Q: The target is the PH domain of human pleckstrin homology domain-containing family B member 1: ALVRGGWLWRQSSILRRWKRNWFALWLDGTLGYYHDETAQDEEDRVLIHFNVRDIKIGPECHDVQPPEGRSRDGLLTVNLREGGRLHLCAETKDDALAWKTALLEANS

The starting antibody Fv is: VH: EVQLVQSGAEVKKPGSSVKVSCKASGGSFSRYIISWVRQAPGQGLEWMGGINPDEGGTNYAQKFQGRVTITADESTSTAYMELSSLRSEDTAVYYCARQRTGRNSVPSWGQGTLVTVSS VL: NFMLTQPHSVSESPGKTVTISCTRSSGNIAVHYLYWYQQRPGSAPTTVIYRNNKRPSGVPDRFSGSIDSSSNSASLTISGLKTEDEADYYCQSIQRILLLEVFGGGTKLTVL

This is the structural model for those sequences.
């Protein structure tokens, strides 16, 4: 069952280009990202409980700039236990905070 | 469904370089990760590195960092792996593998390219 | 970094069931998708399991894959063994965010 869904900007891991993905947090604690909101074409997923070290938002986010035309307030960084990072950007500060809250609840 | 066809076998001298190609017949590299994997005689599979042409990124196994370069030409649907400063222990079959990001993400493998490094 | 450890060899009789293990040395095996490959001598590998437990088209349903977080391992199970199943089998963990891949050492399956 879907806990939270929405479009977010996601930064690619090496060239650091901003792309749009549909993100879905599922009740089982899986955060998947998909080509579109049908959630049929999964690009990858993160198991929140096992794979997430911490989550930063806005000014806490380091070594990243928001997509053109977006505020730093929308930034959200998911730091992984194995050293990778998932850099995201929401439409608004409130949306970024809502995502962080939902992800922290799944992480507990 | 899509065939990966690699360039032919090569015999190289120590200290030289080799560039192996991997062409996707009847497809493109959009939304695919291309990996290069080698297998020395009698040994297991060893990942060398990969490229995600859609996101433009590469990464290499630490063992090969500085000696390997992986590129892709989307116009010809061809990926390349170049290994420099060849040594006899680089004698191996070199495979490319392709997997789609998303649905039907089954890795498919090229036929392999034997590279023999001898003096 | 982590390693994936497989038994060097396994054997079993035709018609029986064999399980090949793939144990991750550190971290949690479930965090990345797990793949299984079959390789016959002189041939390129072919995929028999992708994304932990899915079979590509054309792979018989007697091949199955599973993940066990408690033992930090993956398993390839082949039931109804046939002599053509005799091959080397490799597990692989793929981490897409960092574009990193790790292979197990391989298991030689002998069908006696």

A: All structures and effects described here are computed predictions, assessed at the interface, rather than measurements.

Q: Numbering each chain sequentially, with H: for heavy, L: for light and no prefix for the target, what do L:Asn28 to Phe and L:Ile97 to Leu do?

A: Predicted binding is reduced, so the start remains the reference. L:Leu97 adds packing against Leu86, but L:Phe28 trades Phe50 for a backbone hydrogen bond to Glu82. L:Val31 also loses Phe50 and Asn51, and H:Arg31 its salt bridge to Asp41.

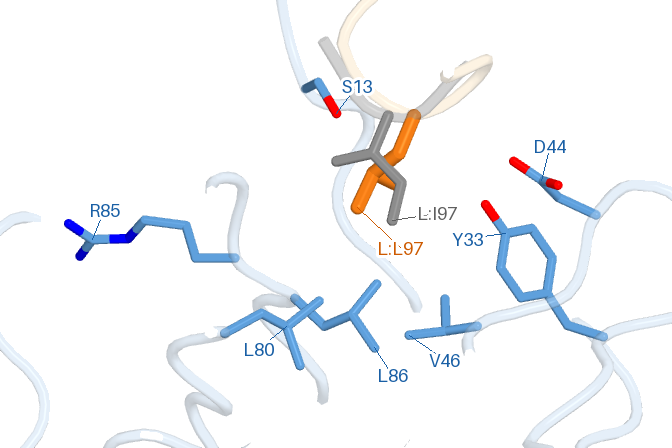
L:Ile97 to Leu near Ser13 and Leu86, with the old side chain gray, the new one orange and target residues blue. In every panel, a dashed line is a polar contact in that particular model; only those that persist from model to model count as bonds in the text.

Q: What about L:Gln95 to Ser with L:Arg96 to Ile?

A: This mutant is predicted to strengthen binding and becomes the reference. L:Arg96 bonds to the Glu43 backbone, whereas L:Ile96 rests against Asp44 and bonds to it through its own backbone. L:Ser95 only grazes Asp44. Shorter side chains may seat the loop better along this strand.

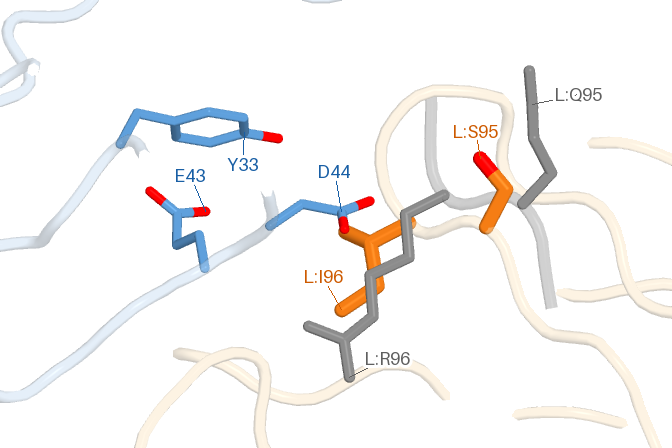
L:Arg96 to Ile and L:Gln95 to Ser, with Glu43 and Asp44.

Q: And H:Asp54 to Glu, L:His32 to Gln and L:Tyr33 to Glu?

A: They are computed to be strongly unfavorable, with no reliable placement of the antibody. In the reference, L:His32 bonds to Glu82 and L:Tyr33 to Glu42 and Arg45. Replacing that tyrosine with an acid may cost packing and repel Glu42.

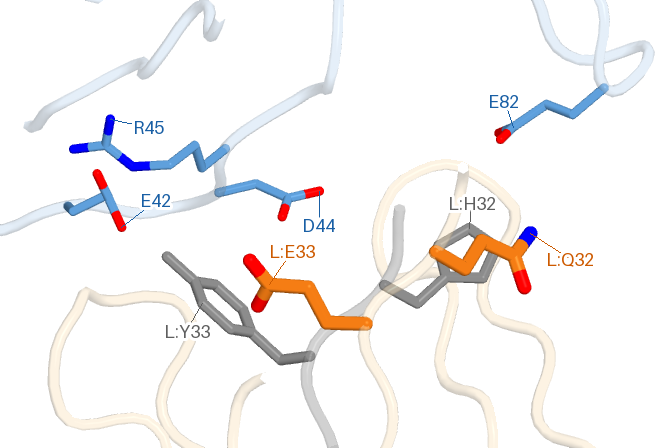
L:Tyr33 to Glu and L:His32 to Gln, with Glu42, Arg45 and Glu82.

Q: How do H:Glu55 to Leu and H:Thr101 to Arg fare?

A: Predicted binding is sharply reduced, and the pose is uncertain. Leucine cannot keep H:Glu55's salt bridge to Arg10, and arginine might disturb H:Thr101's backbone bond with Glu43.

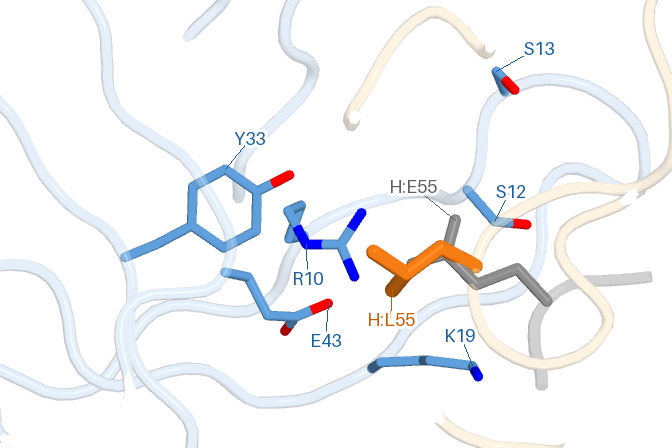
H:Glu55 to Leu, overlaid on the reference pose near Arg10 and Lys19.

Q: What of L:Val31 to Trp with L:Leu98 to His?

A: The pair is predicted to weaken binding greatly. Tryptophan reaches Leu47, Arg81 and Glu82 but loses valine's Phe50 contact and backbone bond to Arg45, perhaps because its bulk shifts the loop. Histidine, replacing a loosely held leucine, bonds to the Gly83 backbone.

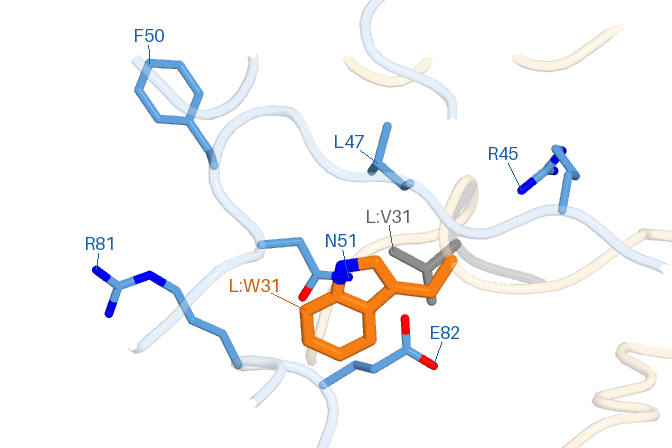
L:Val31 to Trp among Arg45, Phe50 and Asn51.

Q: And H:Thr101 to Ala, L:Ile97 to Tyr and L:Leu98 to Val?

A: These are computed to be highly unfavorable, leaving no dependable pose. L:Ile97 fits against the target's Tyr33 and Asp44, where an aromatic ring may be too large, though the substitutions cannot be separated.

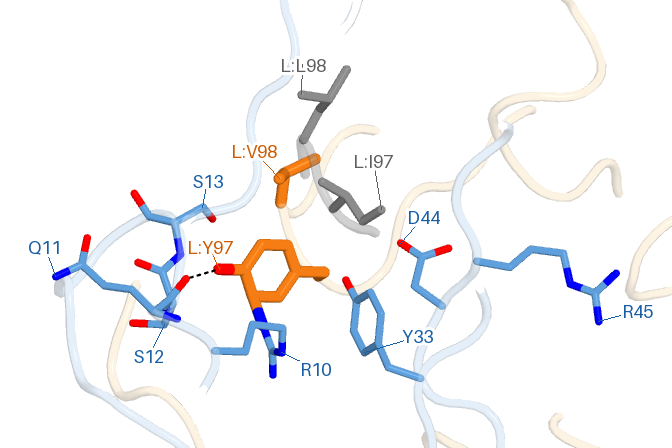
L:Ile97 to Tyr and L:Leu98 to Val, with Ser13, Tyr33 and Asp44.

Q: What happens with H:Glu55 to Thr, L:Asn28 to Tyr and L:Tyr33 to Phe?

A: Predicted binding is greatly reduced, without a trustworthy complex. Plausible costs are the charge that pairs with Arg10 and the tyrosine hydroxyl beside Glu42 and Arg45.

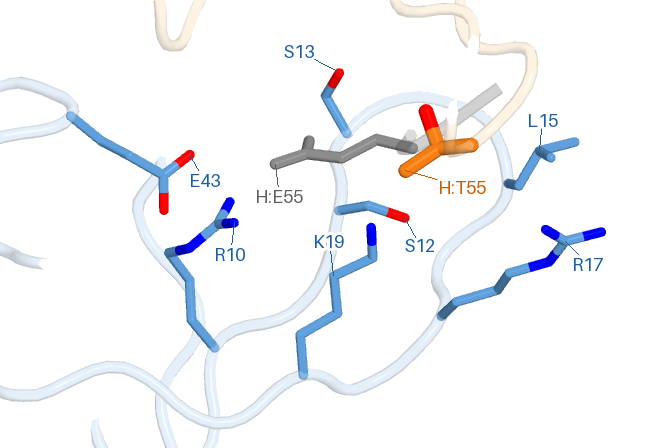
H:Glu55 to Thr, overlaid on the reference pose near Arg10 and Lys19.

Q: How about H:Thr101 to Ile, H:Arg103 to Lys and L:Ile97 to Leu?

A: Predicted binding is improved, and all three enter the reference. H:Ile101 exchanges a backbone bond with Glu43 for packing, while H:Lys103 loses the hydrogen bond to Gln40 but holds Asp41. L:Leu97 keeps isoleucine's contacts and adds a backbone bond to Ser13, possibly because its different branching fits better.

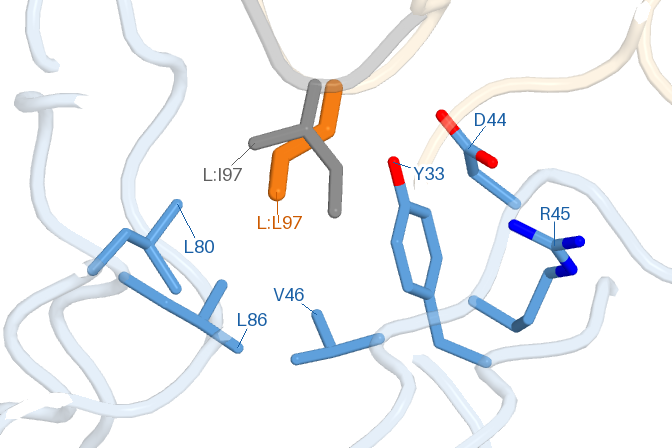
L:Ile97 to Leu beside Tyr33, Asp44 and Leu86.

Q: And H:Thr58 to Ala, L:Asn28 to His and L:Leu98 to Phe?

A: This mutant is computed to be favorable and becomes the reference. Where leucine only skims the target, L:Phe98 lies against Leu80, Gly84 and Arg85. Its broad ring probably contributes most, since H:Ala58 still just brushes Ile14 and L:His28 still meets Phe50.

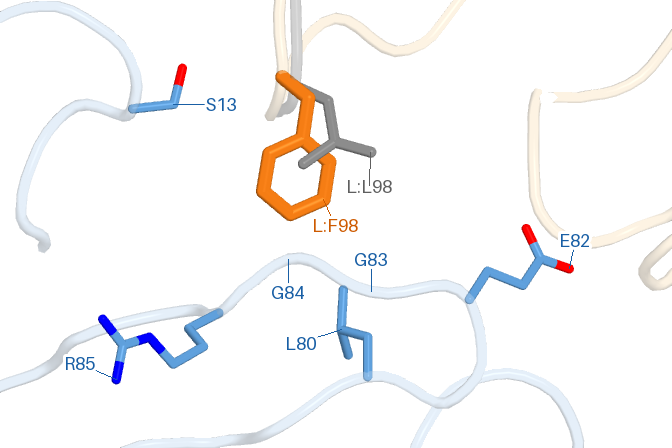
L:Leu98 to Phe beside Leu80, Gly84 and Arg85.

Q: What do L:Val31 to Tyr and L:Phe98 to Gly do?

A: They are predicted to weaken binding severely. Glycine gives up all the phenylalanine's packing. Tyrosine gains a hydrogen bond to Asn51 but loses Phe50 and the backbone bond to Arg45.

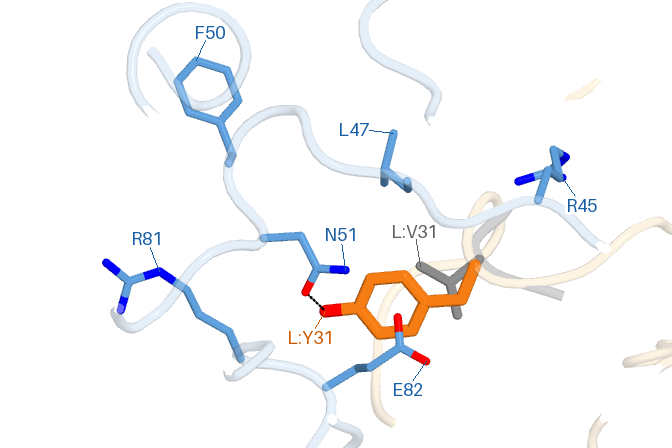
L:Val31 to Tyr among Leu47, Asn51 and Glu82.

Q: What about H:Lys103 to Gly, L:His32 to Ser and L:Ser95 to His?

A: Predicted binding is much reduced. Both light-chain positions stay marginal, but H:Gly103 loses the bond to Asp41, and backbone-mediated bonds from L:Arg51 and L:Ile96 to Glu42, Glu43 and Asp44 vanish. Glycine's flexibility or histidine's bulk may loosen the grip on this acidic stretch.

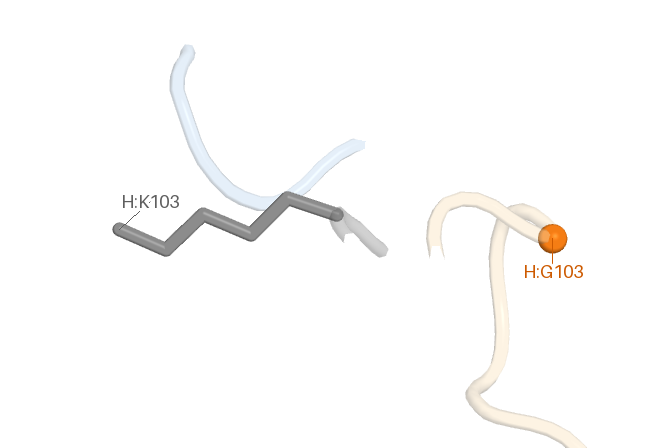
H:Lys103 to Gly, with the reference binder overlaid on the mutant's pose.

Q: And H:Gly102 to Arg, L:His28 to Asn and L:Ile96 to Arg?

A: The combination is computed to be very unfavorable. H:Arg102 gains His35 and L:Arg96 gains Glu43, but L:Asn28 leaves Phe50, and both H:Arg31 and H:Arg100 lose their salt bridges to Asp41. The added heavy-chain arginine may displace them.

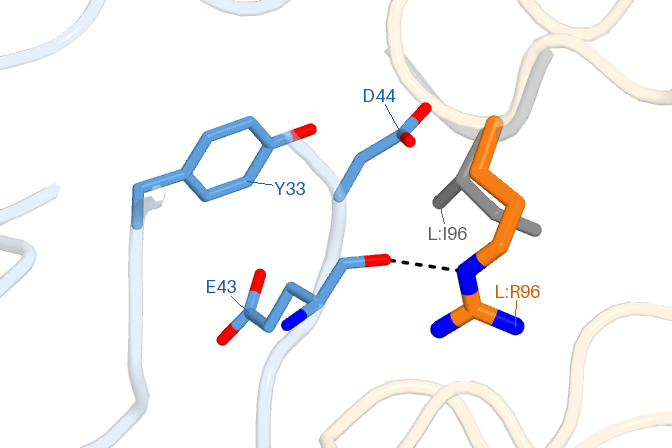
L:Ile96 to Arg beside Glu43 and Asp44.

Q: How do L:His28 to Ser and L:Val31 to Gln compare?

A: Predicted binding is essentially unchanged, so the reference stays. Both positions let go of Phe50, but glutamine keeps the backbone bond to Arg45 and adds a hydrogen bond to Asn51, which may compensate.

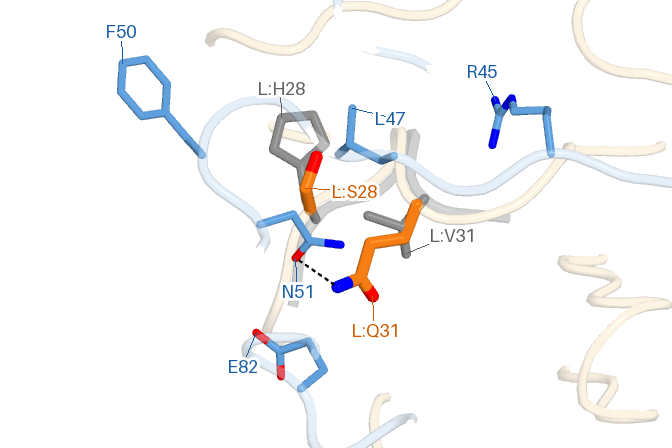
L:Val31 to Gln and L:His28 to Ser, with Phe50 and Asn51.

Q: What of H:Arg31 to His, L:Ala30 to Met and L:Val31 to Tyr?

A: They are computed to be roughly neutral and are not kept. H:His31 loses His35 and Asp41, while L:Tyr31 bonds to Asn51 and, like L:Met30, retains its backbone bond to Arg45. Tyrosine can therefore be tolerated, suggesting that L:Phe98 to Gly drives the earlier loss, although the accompanying substitutions differ.

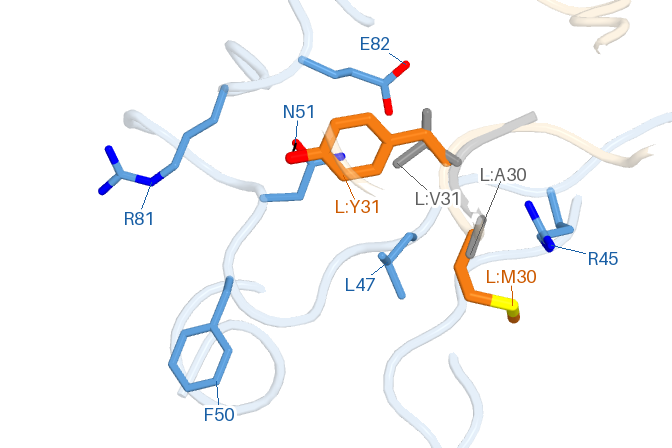
L:Val31 to Tyr and L:Ala30 to Met, with Arg45, Leu47 and Asn51.

Q: And H:Arg31 to Asn, H:Glu55 to Arg and H:Ala58 to Arg?

A: This mutant is predicted to weaken binding drastically, and its pose is unresolved. It removes salt-bridge partners of Asp41, Arg10 and Lys19, and H:Arg55 would likely repel the latter two.

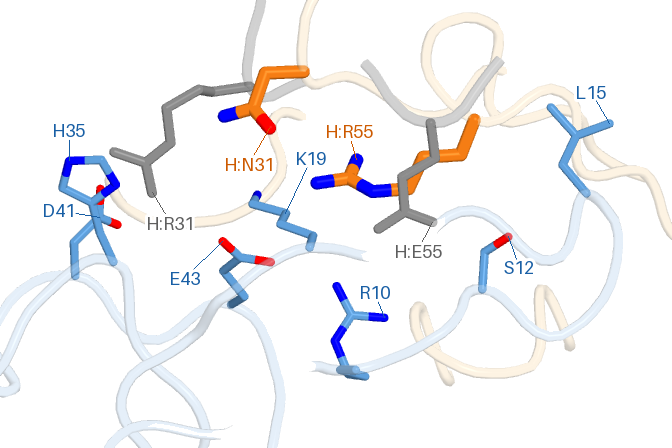
H:Glu55 to Arg and H:Arg31 to Asn, with Arg10, Lys19 and Asp41.

Q: Which design is best overall?

A: The one carrying H:Ala58, H:Ile101, H:Lys103, L:His28, L:Ser95, L:Ile96, L:Leu97 and L:Phe98, whose predicted binding is greatly improved over the start: VH: EVQLVQSGAEVKKPGSSVKVSCKASGGSFSRYIISWVRQAPGQGLEWMGGINPDEGGANYAQKFQGRVTITADESTSTAYMELSSLRSEDTAVYYCARQRIGKNSVPSWGQGTLVTVSS VL: NFMLTQPHSVSESPGKTVTISCTRSSGHIAVHYLYWYQQRPGSAPTTVIYRNNKRPSGVPDRFSGSIDSSSNSASLTISGLKTEDEADYYCQSISILFLLEVFGGGTKLTVL

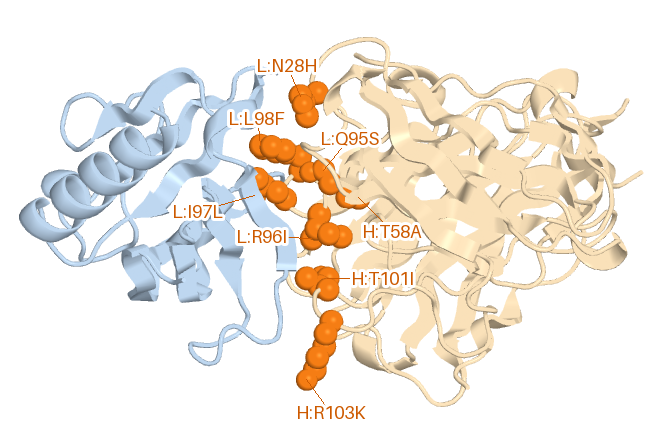
The final complex, with the target pale blue, the binder pale orange and changed side chains as orange spheres.

Q: What does this target want from a binder?

A: The predictions favor a firm hold on Asp41 through Arg45: positive charges at H:Arg100 and L:Arg51, a hydrogen-bonding ring at L:Tyr33, and backbone bonds from H:Lys103, L:Ala30 and L:Val31. They also favor an acid at H:Glu55, facing Arg10 and Lys19, and hydrophobic packing from H:Ile101, L:Ile96, L:Leu97 and L:Phe98.

L:Val31 appears replaceable when its bond to Arg45 survives. The predictions disfavor mutants that remove H:Glu55 or L:Tyr33, put glycine in place of L:Phe98 or H:Lys103, or add bulk at H:Gly102 or L:Leu97. Since every mutant combines substitutions, these single-position preferences remain inferences.